# Mutating a nanobody against a bacterial phosphoribosyltransferase domain-containing protein

Our target is a bacterial phosphoribosyltransferase domain-containing protein.

Target sequence: MATFWELLFNFFFPLQCINCRRLLTADNKDRVCGDCWSRIIYLNRPIDIRLSLEEIWSVAVYDGVLRKLIHQFKYKEKKYLANPLGKLMVDFVEEYLEEEKFDYIIPIPLEKARQKKRGYNQAELLARILGEAVNKPILTNLVERRKKTKPQFELNKKERFENLSGAFEISESVKEDVATIAGKTVLLLDDLATTGATLDECAKTLKRAGVSEVYALVLAHGI

Starting nanobody, numbered sequentially along the chain: QVQLQESGGGLVQAGGSLRLSCAASGNGVEINLMGWYRQAPGKEREFVASIYRNGRAYYADSVKGRFTISRDNAKNTVYLQMNSLKPEDTAVYYCAVKAISIDSRVTAYTYWGQGTQVTVSS

Computed backbone of the complex, before any changes:
Amino acid sequence: MATFWELLFNFFFPLQCINCRRLLTADNKDRVCGDCWSRIIYLNRPIDIRLSLEEIWSVAVYDGVLRKLIHQFKYKEKKYLANPLGKLMVDFVEEYLEEEKFDYIIPIPLEKARQKKRGYNQAELLARILGEAVNKPILTNLVERRKKTKPQFELNKKERFENLSGAFEISESVKEDVATIAGKTVLLLDDLATTGATLDECAKTLKRAGVSEVYALVLAHGI
Amino acid sequence: QVQLQESGGGLVQAGGSLRLSCAASGNGVEINLMGWYRQAPGKEREFVASIYRNGRAYYADSVKGRFTISRDNAKNTVYLQMNSLKPEDTAVYYCAVKAISIDSRVTAYTYWGQGTQVTVSS
Repeated sequence: MATFWELLFNFFFPLQCINCRRLLTADNKDRVCGDCWSRIIYLNRPIDIRLSLEEIWSVAVYDGVLRKLIHQFKYKEKKYLANPLGKLMVDFVEEYLEEEKFDYIIPIPLEKARQKKRGYNQAELLARILGEAVNKPILTNLVERRKKTKPQFELNKKERFENLSGAFEISESVKEDVATIAGKTVLLLDDLATTGATLDECAKTLKRAGVSEVYALVLAHGI
Repeated sequence: QVQLQESGGGLVQAGGSLRLSCAASGNGVEINLMGWYRQAPGKEREFVASIYRNGRAYYADSVKGRFTISRDNAKNTVYLQMNSLKPEDTAVYYCAVKAISIDSRVTAYTYWGQGTQVTVSS
């Protein structure tokens, strides 16, 4: 039963959809109304990008509602979006991917400065939800970012690939885990891909370390 | 490209039930999301319910507990079971289908039915 203060607060500060501002019932834990959820369109084919990965999958079209949710997910007060967005990934894997295809899930590491400012890595939050749901281990410490690079939004397409060359390395603290992944298949996980350069560099790093096959899953692919 | 065949509307007394159907057909596309919207005279078109291929469904708050959406993926047909109908449910109901080209995974198109009248008398 809601306390007096909760009832008074809800009367003056009603719950609203993040996207369309429509009033929501108190049981809406996702902060997104059904109409707005219905605007998210799942994809059923891998992205046609020729990189060093076996396949890159996008859960949904990068458009309107999903674009806004991914943007909002970068803010600390919107961390709860990990749950509904993670459920999108779980549903996608269960419908379109076979869990037997991969042995490990690896979230793309966030730059340390951004992780400190934001307080979490979105890819890691999504990976934990997916790994729990499909009963697959995640490796959060295996790959690290190695060097400072210009922010990717300031670069053209060619500069993005050149800036990320050599951007990742296997962590010294877990080098003994490299034998565990030798010959294995991994699923790289991130919230958004554009050119795929980040995924490609992580995949190259992992393949040099002995991983056999690398797949990727993102919430959306931006053009 | 996508053709929609709607049926099931009509006149019903308050408290009654109706079942709407919408069959989608088309080549070269995958039917991703199917659903229903409605528009009463002088009002904006509003969301009623939708359902994805995997069975995940969403409802407008005004119809939760009274309406049930379902689909038959083999027939590409969506159904809306409307129970406990109220006069305020009176509207033209439009089938809406979102489809993705089999050759293109980036663009989704929305197709609309012509609408079917539902009238709930008091």

Nothing here is measured: every structure and outcome is a computed prediction.

## Y52F

We begin with Y52F in the nanobody's CDR2, and the predicted interaction suffers badly. Y52 hydrogen-bonds to the target backbone at W37 and I40 and rests against I40 and Y42. With phenylalanine, the nanobody cannot be placed reliably. Only a hydroxyl has gone, which suggests that those bonds matter. The starting design remains the current lead.

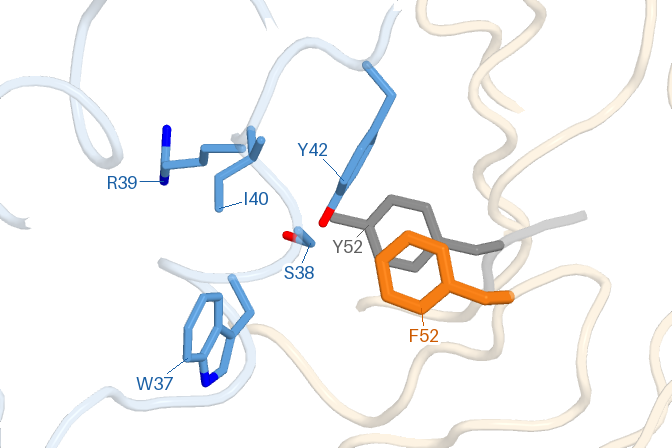
Y52F, with the old side chain in gray, the new one in orange, and target W37, S38, R39, I40 and Y42 in blue. Only one of the repeated predictions is pictured each time, with dashes for its possible hydrogen bonds; the text follows the consensus of the predictions, so the two can differ.

## Y59H

Grafting Y59H onto the current lead leaves its modelled grip about the same. This CDR2 tyrosine only grazes target G34, and histidine finds no lasting partner, so there is probably little to lose. We keep Y59.

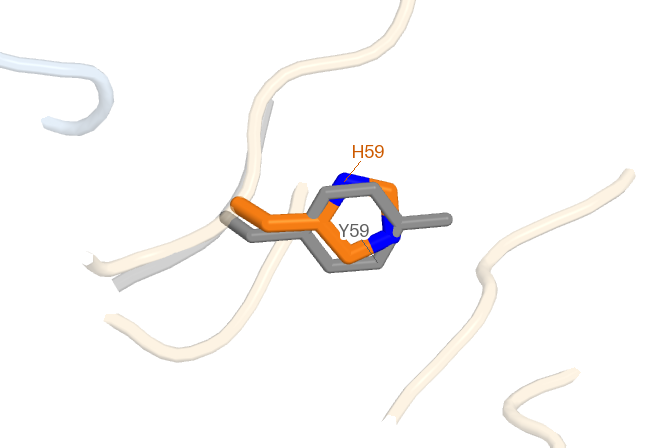
Y59H, with no target residue near enough to draw.

## N54D and K98E

Next comes N54D in CDR2 with K98E in CDR3, and predicted binding is judged far worse. N54 sits near target D91 and E95, while K98 bonds to the backbone of target S38 and leans on I41. The mutant has no reliable placement. Aspartate may repel its acidic neighbours, and glutamate cannot donate lysine's hydrogen bond, but we cannot separate the two effects.

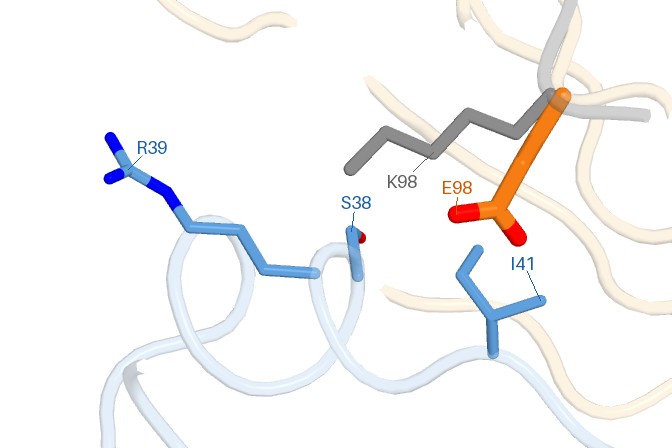
K98E, laid onto the earlier design's pose, with target S38, R39 and I41.

## K98R and V106Y

It would seem that K98R and V106Y, both in CDR3, leave predicted affinity higher. Arginine keeps the bond to the target's S38 backbone, adds one at I40, and lies against R39 as well as I41. Tyrosine trades valine's contact with target I223 for L43, V61 and a hydrogen bond to H221. Either mutation could be responsible, and both enter the current lead.

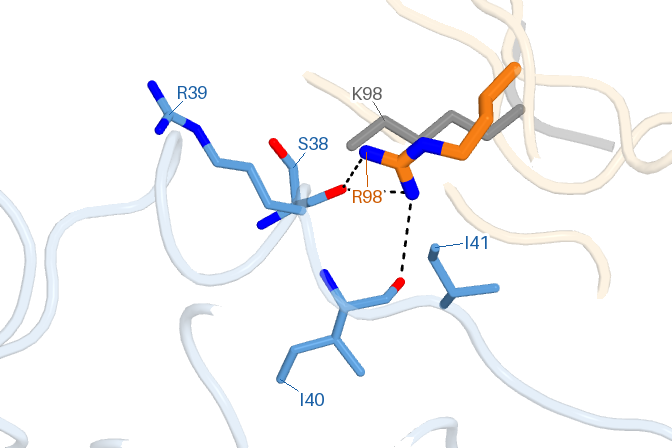
K98R beside target S38, R39, I40 and I41.

## E30G

The CDR1 mutant E30G behaves as a weaker binder in the prediction. Glutamate hydrogen-bonds to target N44, whereas glycine has no side chain to offer and may also make the loop more flexible. E30 stays.

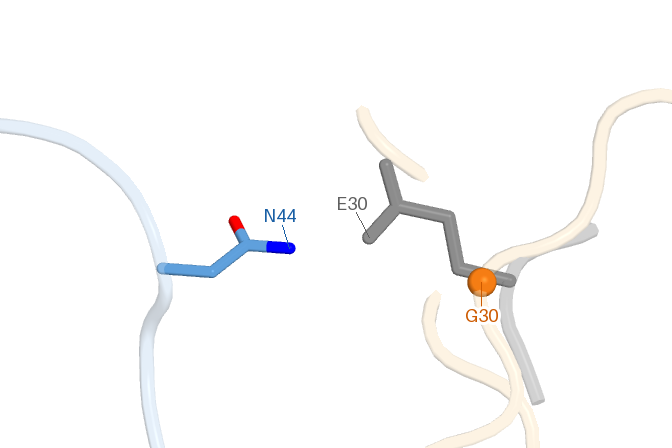
E30G beside target N44.

## R98V

With R98V, the computed interaction suffers severely. Arginine reaches the target backbone at S38 and I40, but the valine mutant settles into no dependable pose. A short, nonpolar side chain presumably cannot replace that long hydrogen-bond donor.

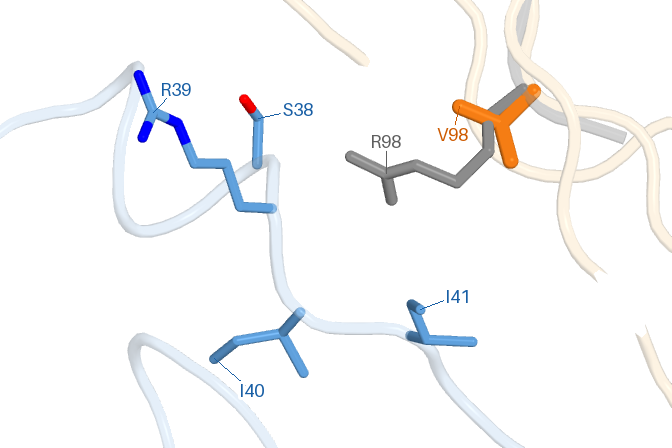
R98V, laid onto the earlier design's pose, with target S38, R39, I40 and I41.

## Y52R

Putting Y52R into the current lead greatly loosens its predicted grip. Arginine still bonds to the target backbone at W37 and I40, but gives up tyrosine's contacts with S38. Meanwhile, nanobody R98 loses both backbone bonds and sits near the like charge of target R39. Donating hydrogen bonds from position 52 is apparently not enough.

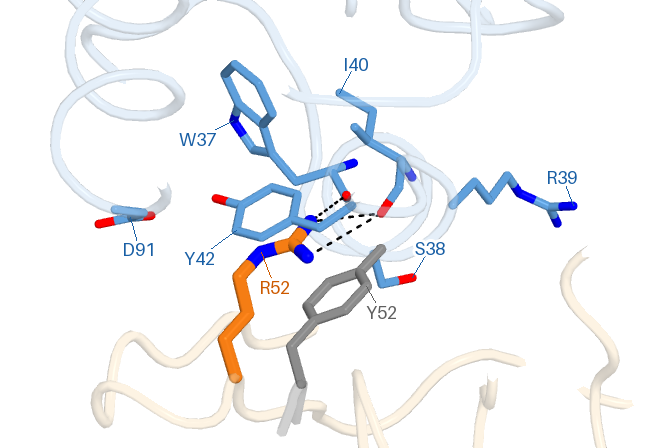
Y52R among target W37, S38, R39, I40, Y42 and D91.

## N32Q

We compare the CDR1 mutant N32Q with the current lead, and its predicted binding is far better. Asparagine only brushes target I40 and Y42. Glutamine, one methylene longer, lies against Y42 and bonds to its backbone, so reach is a plausible explanation. Nanobody S50 also regains a hydrogen bond to target S38, and R53 a salt bridge to target E95. We carry N32Q forward.

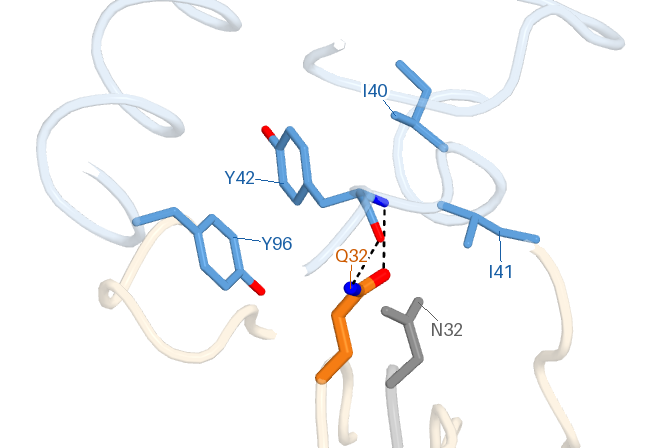
N32Q with target I40, I41, Y42 and Y96.

## R56L

R56L, in CDR2, appears to leave computed affinity lower. Arginine forms a salt bridge with target D91, which leucine hardly reaches, and the bridge from nanobody R53 to target E95 disappears too. This acidic helix seems to favor a positive partner at 56.

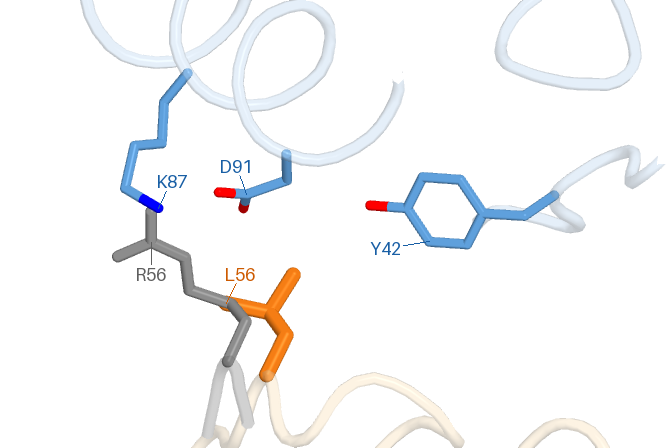
R56L near target Y42, K87 and D91.

## E30T and Y58D

The double mutant E30T with Y58D is modelled as a much poorer binder. In the current lead, E30 hydrogen-bonds to target Y96, while threonine holds no consistent contact. In CDR2, D58 still touches target G34 and W37, but puts a charge where an aromatic ring was. Nanobody S50 and R53 lose their polar links as well. We cannot assign the loss to either mutation alone.

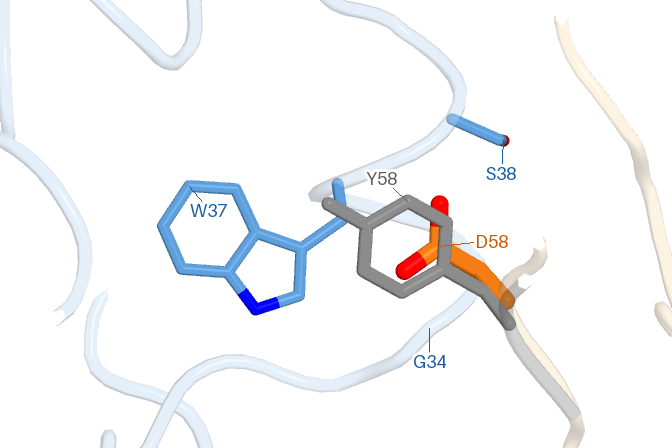
Y58D beside target G34, W37 and S38.

## Y52L and R98Q

When Y52L is paired with R98Q, the predicted interaction deteriorates sharply. Leucine still meets target Y42 but loses all of tyrosine's backbone bonds. Glutamine keeps the bond to target I40 and drops the one to S38. Both changes thin the bonding to one stretch of backbone, and either may contribute.

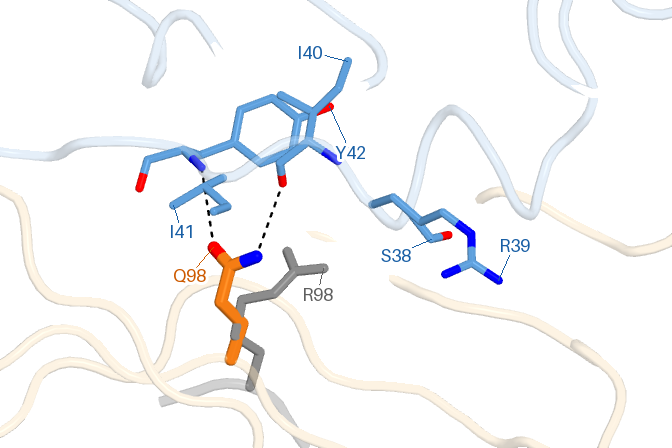
R98Q with target S38, R39, I40, I41 and Y42.

## R56L and I100V

Adding R56L and I100V to the current lead loosens its modelled grip. The salt bridges to target D91 and E95 vanish again, while CDR3 position 100 only skims target I41 with either side chain. Since R56L alone does similar harm, it probably explains this result.

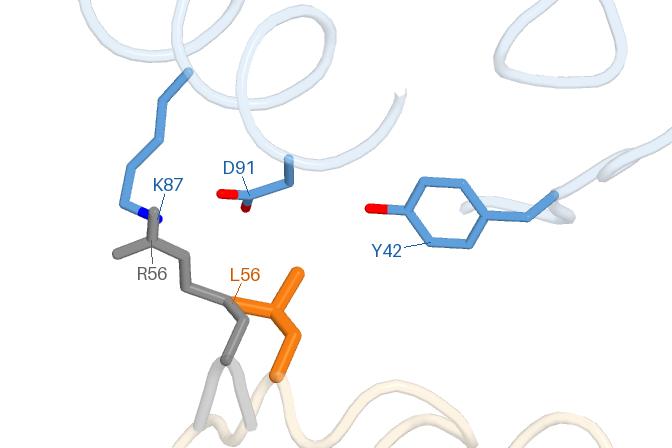
R56L in the double mutant, with target Y42, K87 and D91.

## N54V

Set against the current lead, N54V is predicted to bind better. Asparagine's hydrogen bond to target D91 gives way to valine packing against D91 and E94, and nanobody R56 now nestles against target K87 and D91. A closer fit along the helix seems to outweigh the lost bond. N54V joins the current lead.

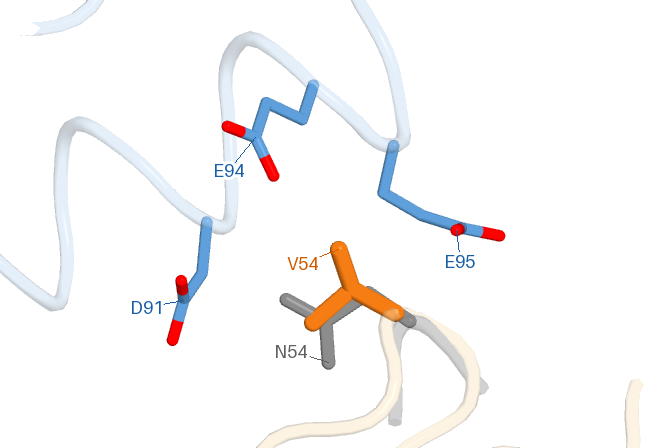
N54V beside target D91, E94 and E95.

## R98S

It would seem that R98S leaves expected affinity far lower. The backbone bonds to target S38 and I40 are gone, serine scarcely reaches I41, and nanobody Y52 loses its hold on target S38. Serine can donate a hydrogen bond, but is probably too short here.

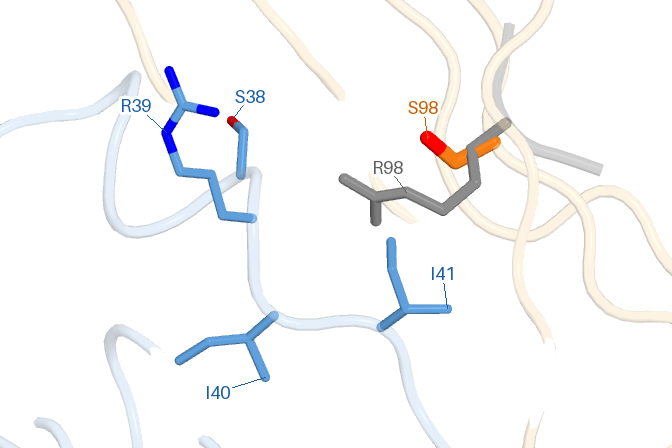
R98S with target S38, R39, I40 and I41.

## R98K and Y106V

R98K with Y106V restores two starting residues, and the mutant is predicted to bind about as well as the current lead. Lysine keeps the bond to target S38 but not I40, and valine touches target V61 where tyrosine touched L43. Nanobody I100 now packs against target I41 and L43, which may compensate. The pair's earlier advantage thus seems to depend on context. We retain R98 and Y106.

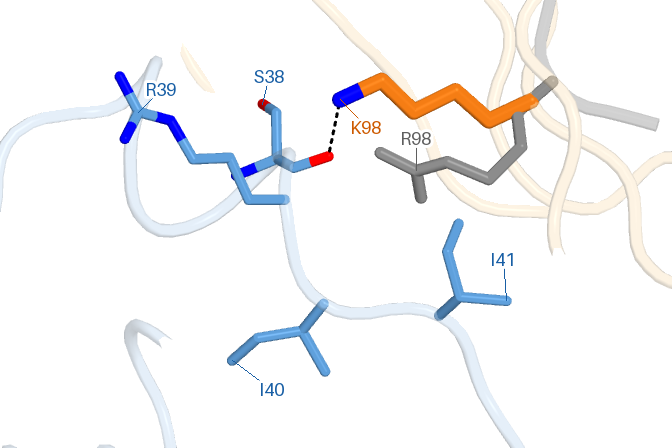
R98K with target S38, R39, I40 and I41.

## Y52M

With Y52M, the modelled interaction suffers. Methionine preserves contact with target Y42 but makes none of the backbone bonds, and nanobody S50 loses its bond to target S38. Hydrophobic contact seems to do only part of tyrosine's job.

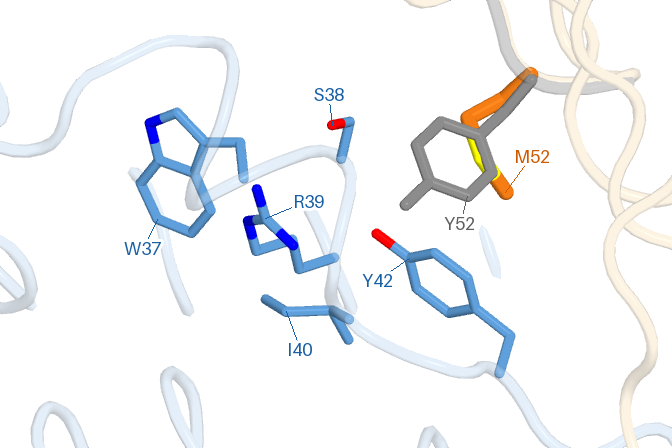
Y52M among target W37, S38, R39, I40 and Y42.

## Y52I

Grafting Y52I onto the current lead weakens its predicted grip. Isoleucine lies against target Y42 and D91, but the backbone bonds are lost, as is the bond from nanobody S50. The contacts do not explain why isoleucine and methionine cost less than phenylalanine does in the starting design. We keep Y52.

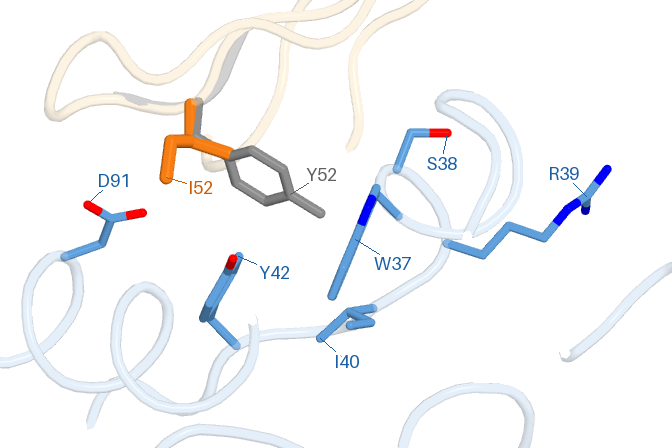
Y52I among target W37, S38, R39, I40, Y42 and D91.

## What this target wants from a binder

Our best design carries N32Q, N54V, K98R and V106Y. It is predicted to bind far better than the start, with a confidently modelled interface.

Final sequence: QVQLQESGGGLVQAGGSLRLSCAASGNGVEIQLMGWYRQAPGKEREFVASIYRVGRAYYADSVKGRFTISRDNAKNTVYLQMNSLKPEDTAVYYCAVRAISIDSRYTAYTYWGQGTQVTVSS

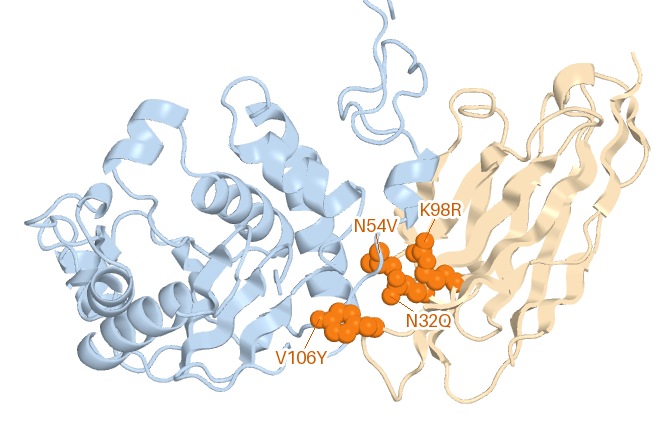
The final complex, with the target in pale blue, the nanobody in pale orange and the mutated side chains as orange spheres.

The predictions favor a binder that hydrogen-bonds to the target backbone at W37, S38 and I40. That calls for tyrosine at nanobody position 52 and a long donor, arginine or lysine, at 98. Glutamine at 32 extends this backbone recognition to target Y42.

Along the target's acidic helix, they favor nanobody R56 paired with target D91, and a compact valine at 54, with R53 bridging to target E95. Glutamate at 30 suits target N44 and Y96. Tyrosine at 58 is sensible to keep against target W37, although it is never changed alone.

Position 59 tolerates histidine, and 106 appears to accept tyrosine or valine. What the predictions advise against is replacing the nanobody's Y52, putting a short side chain at 98, trading R56 for leucine, or stripping the side chain from E30.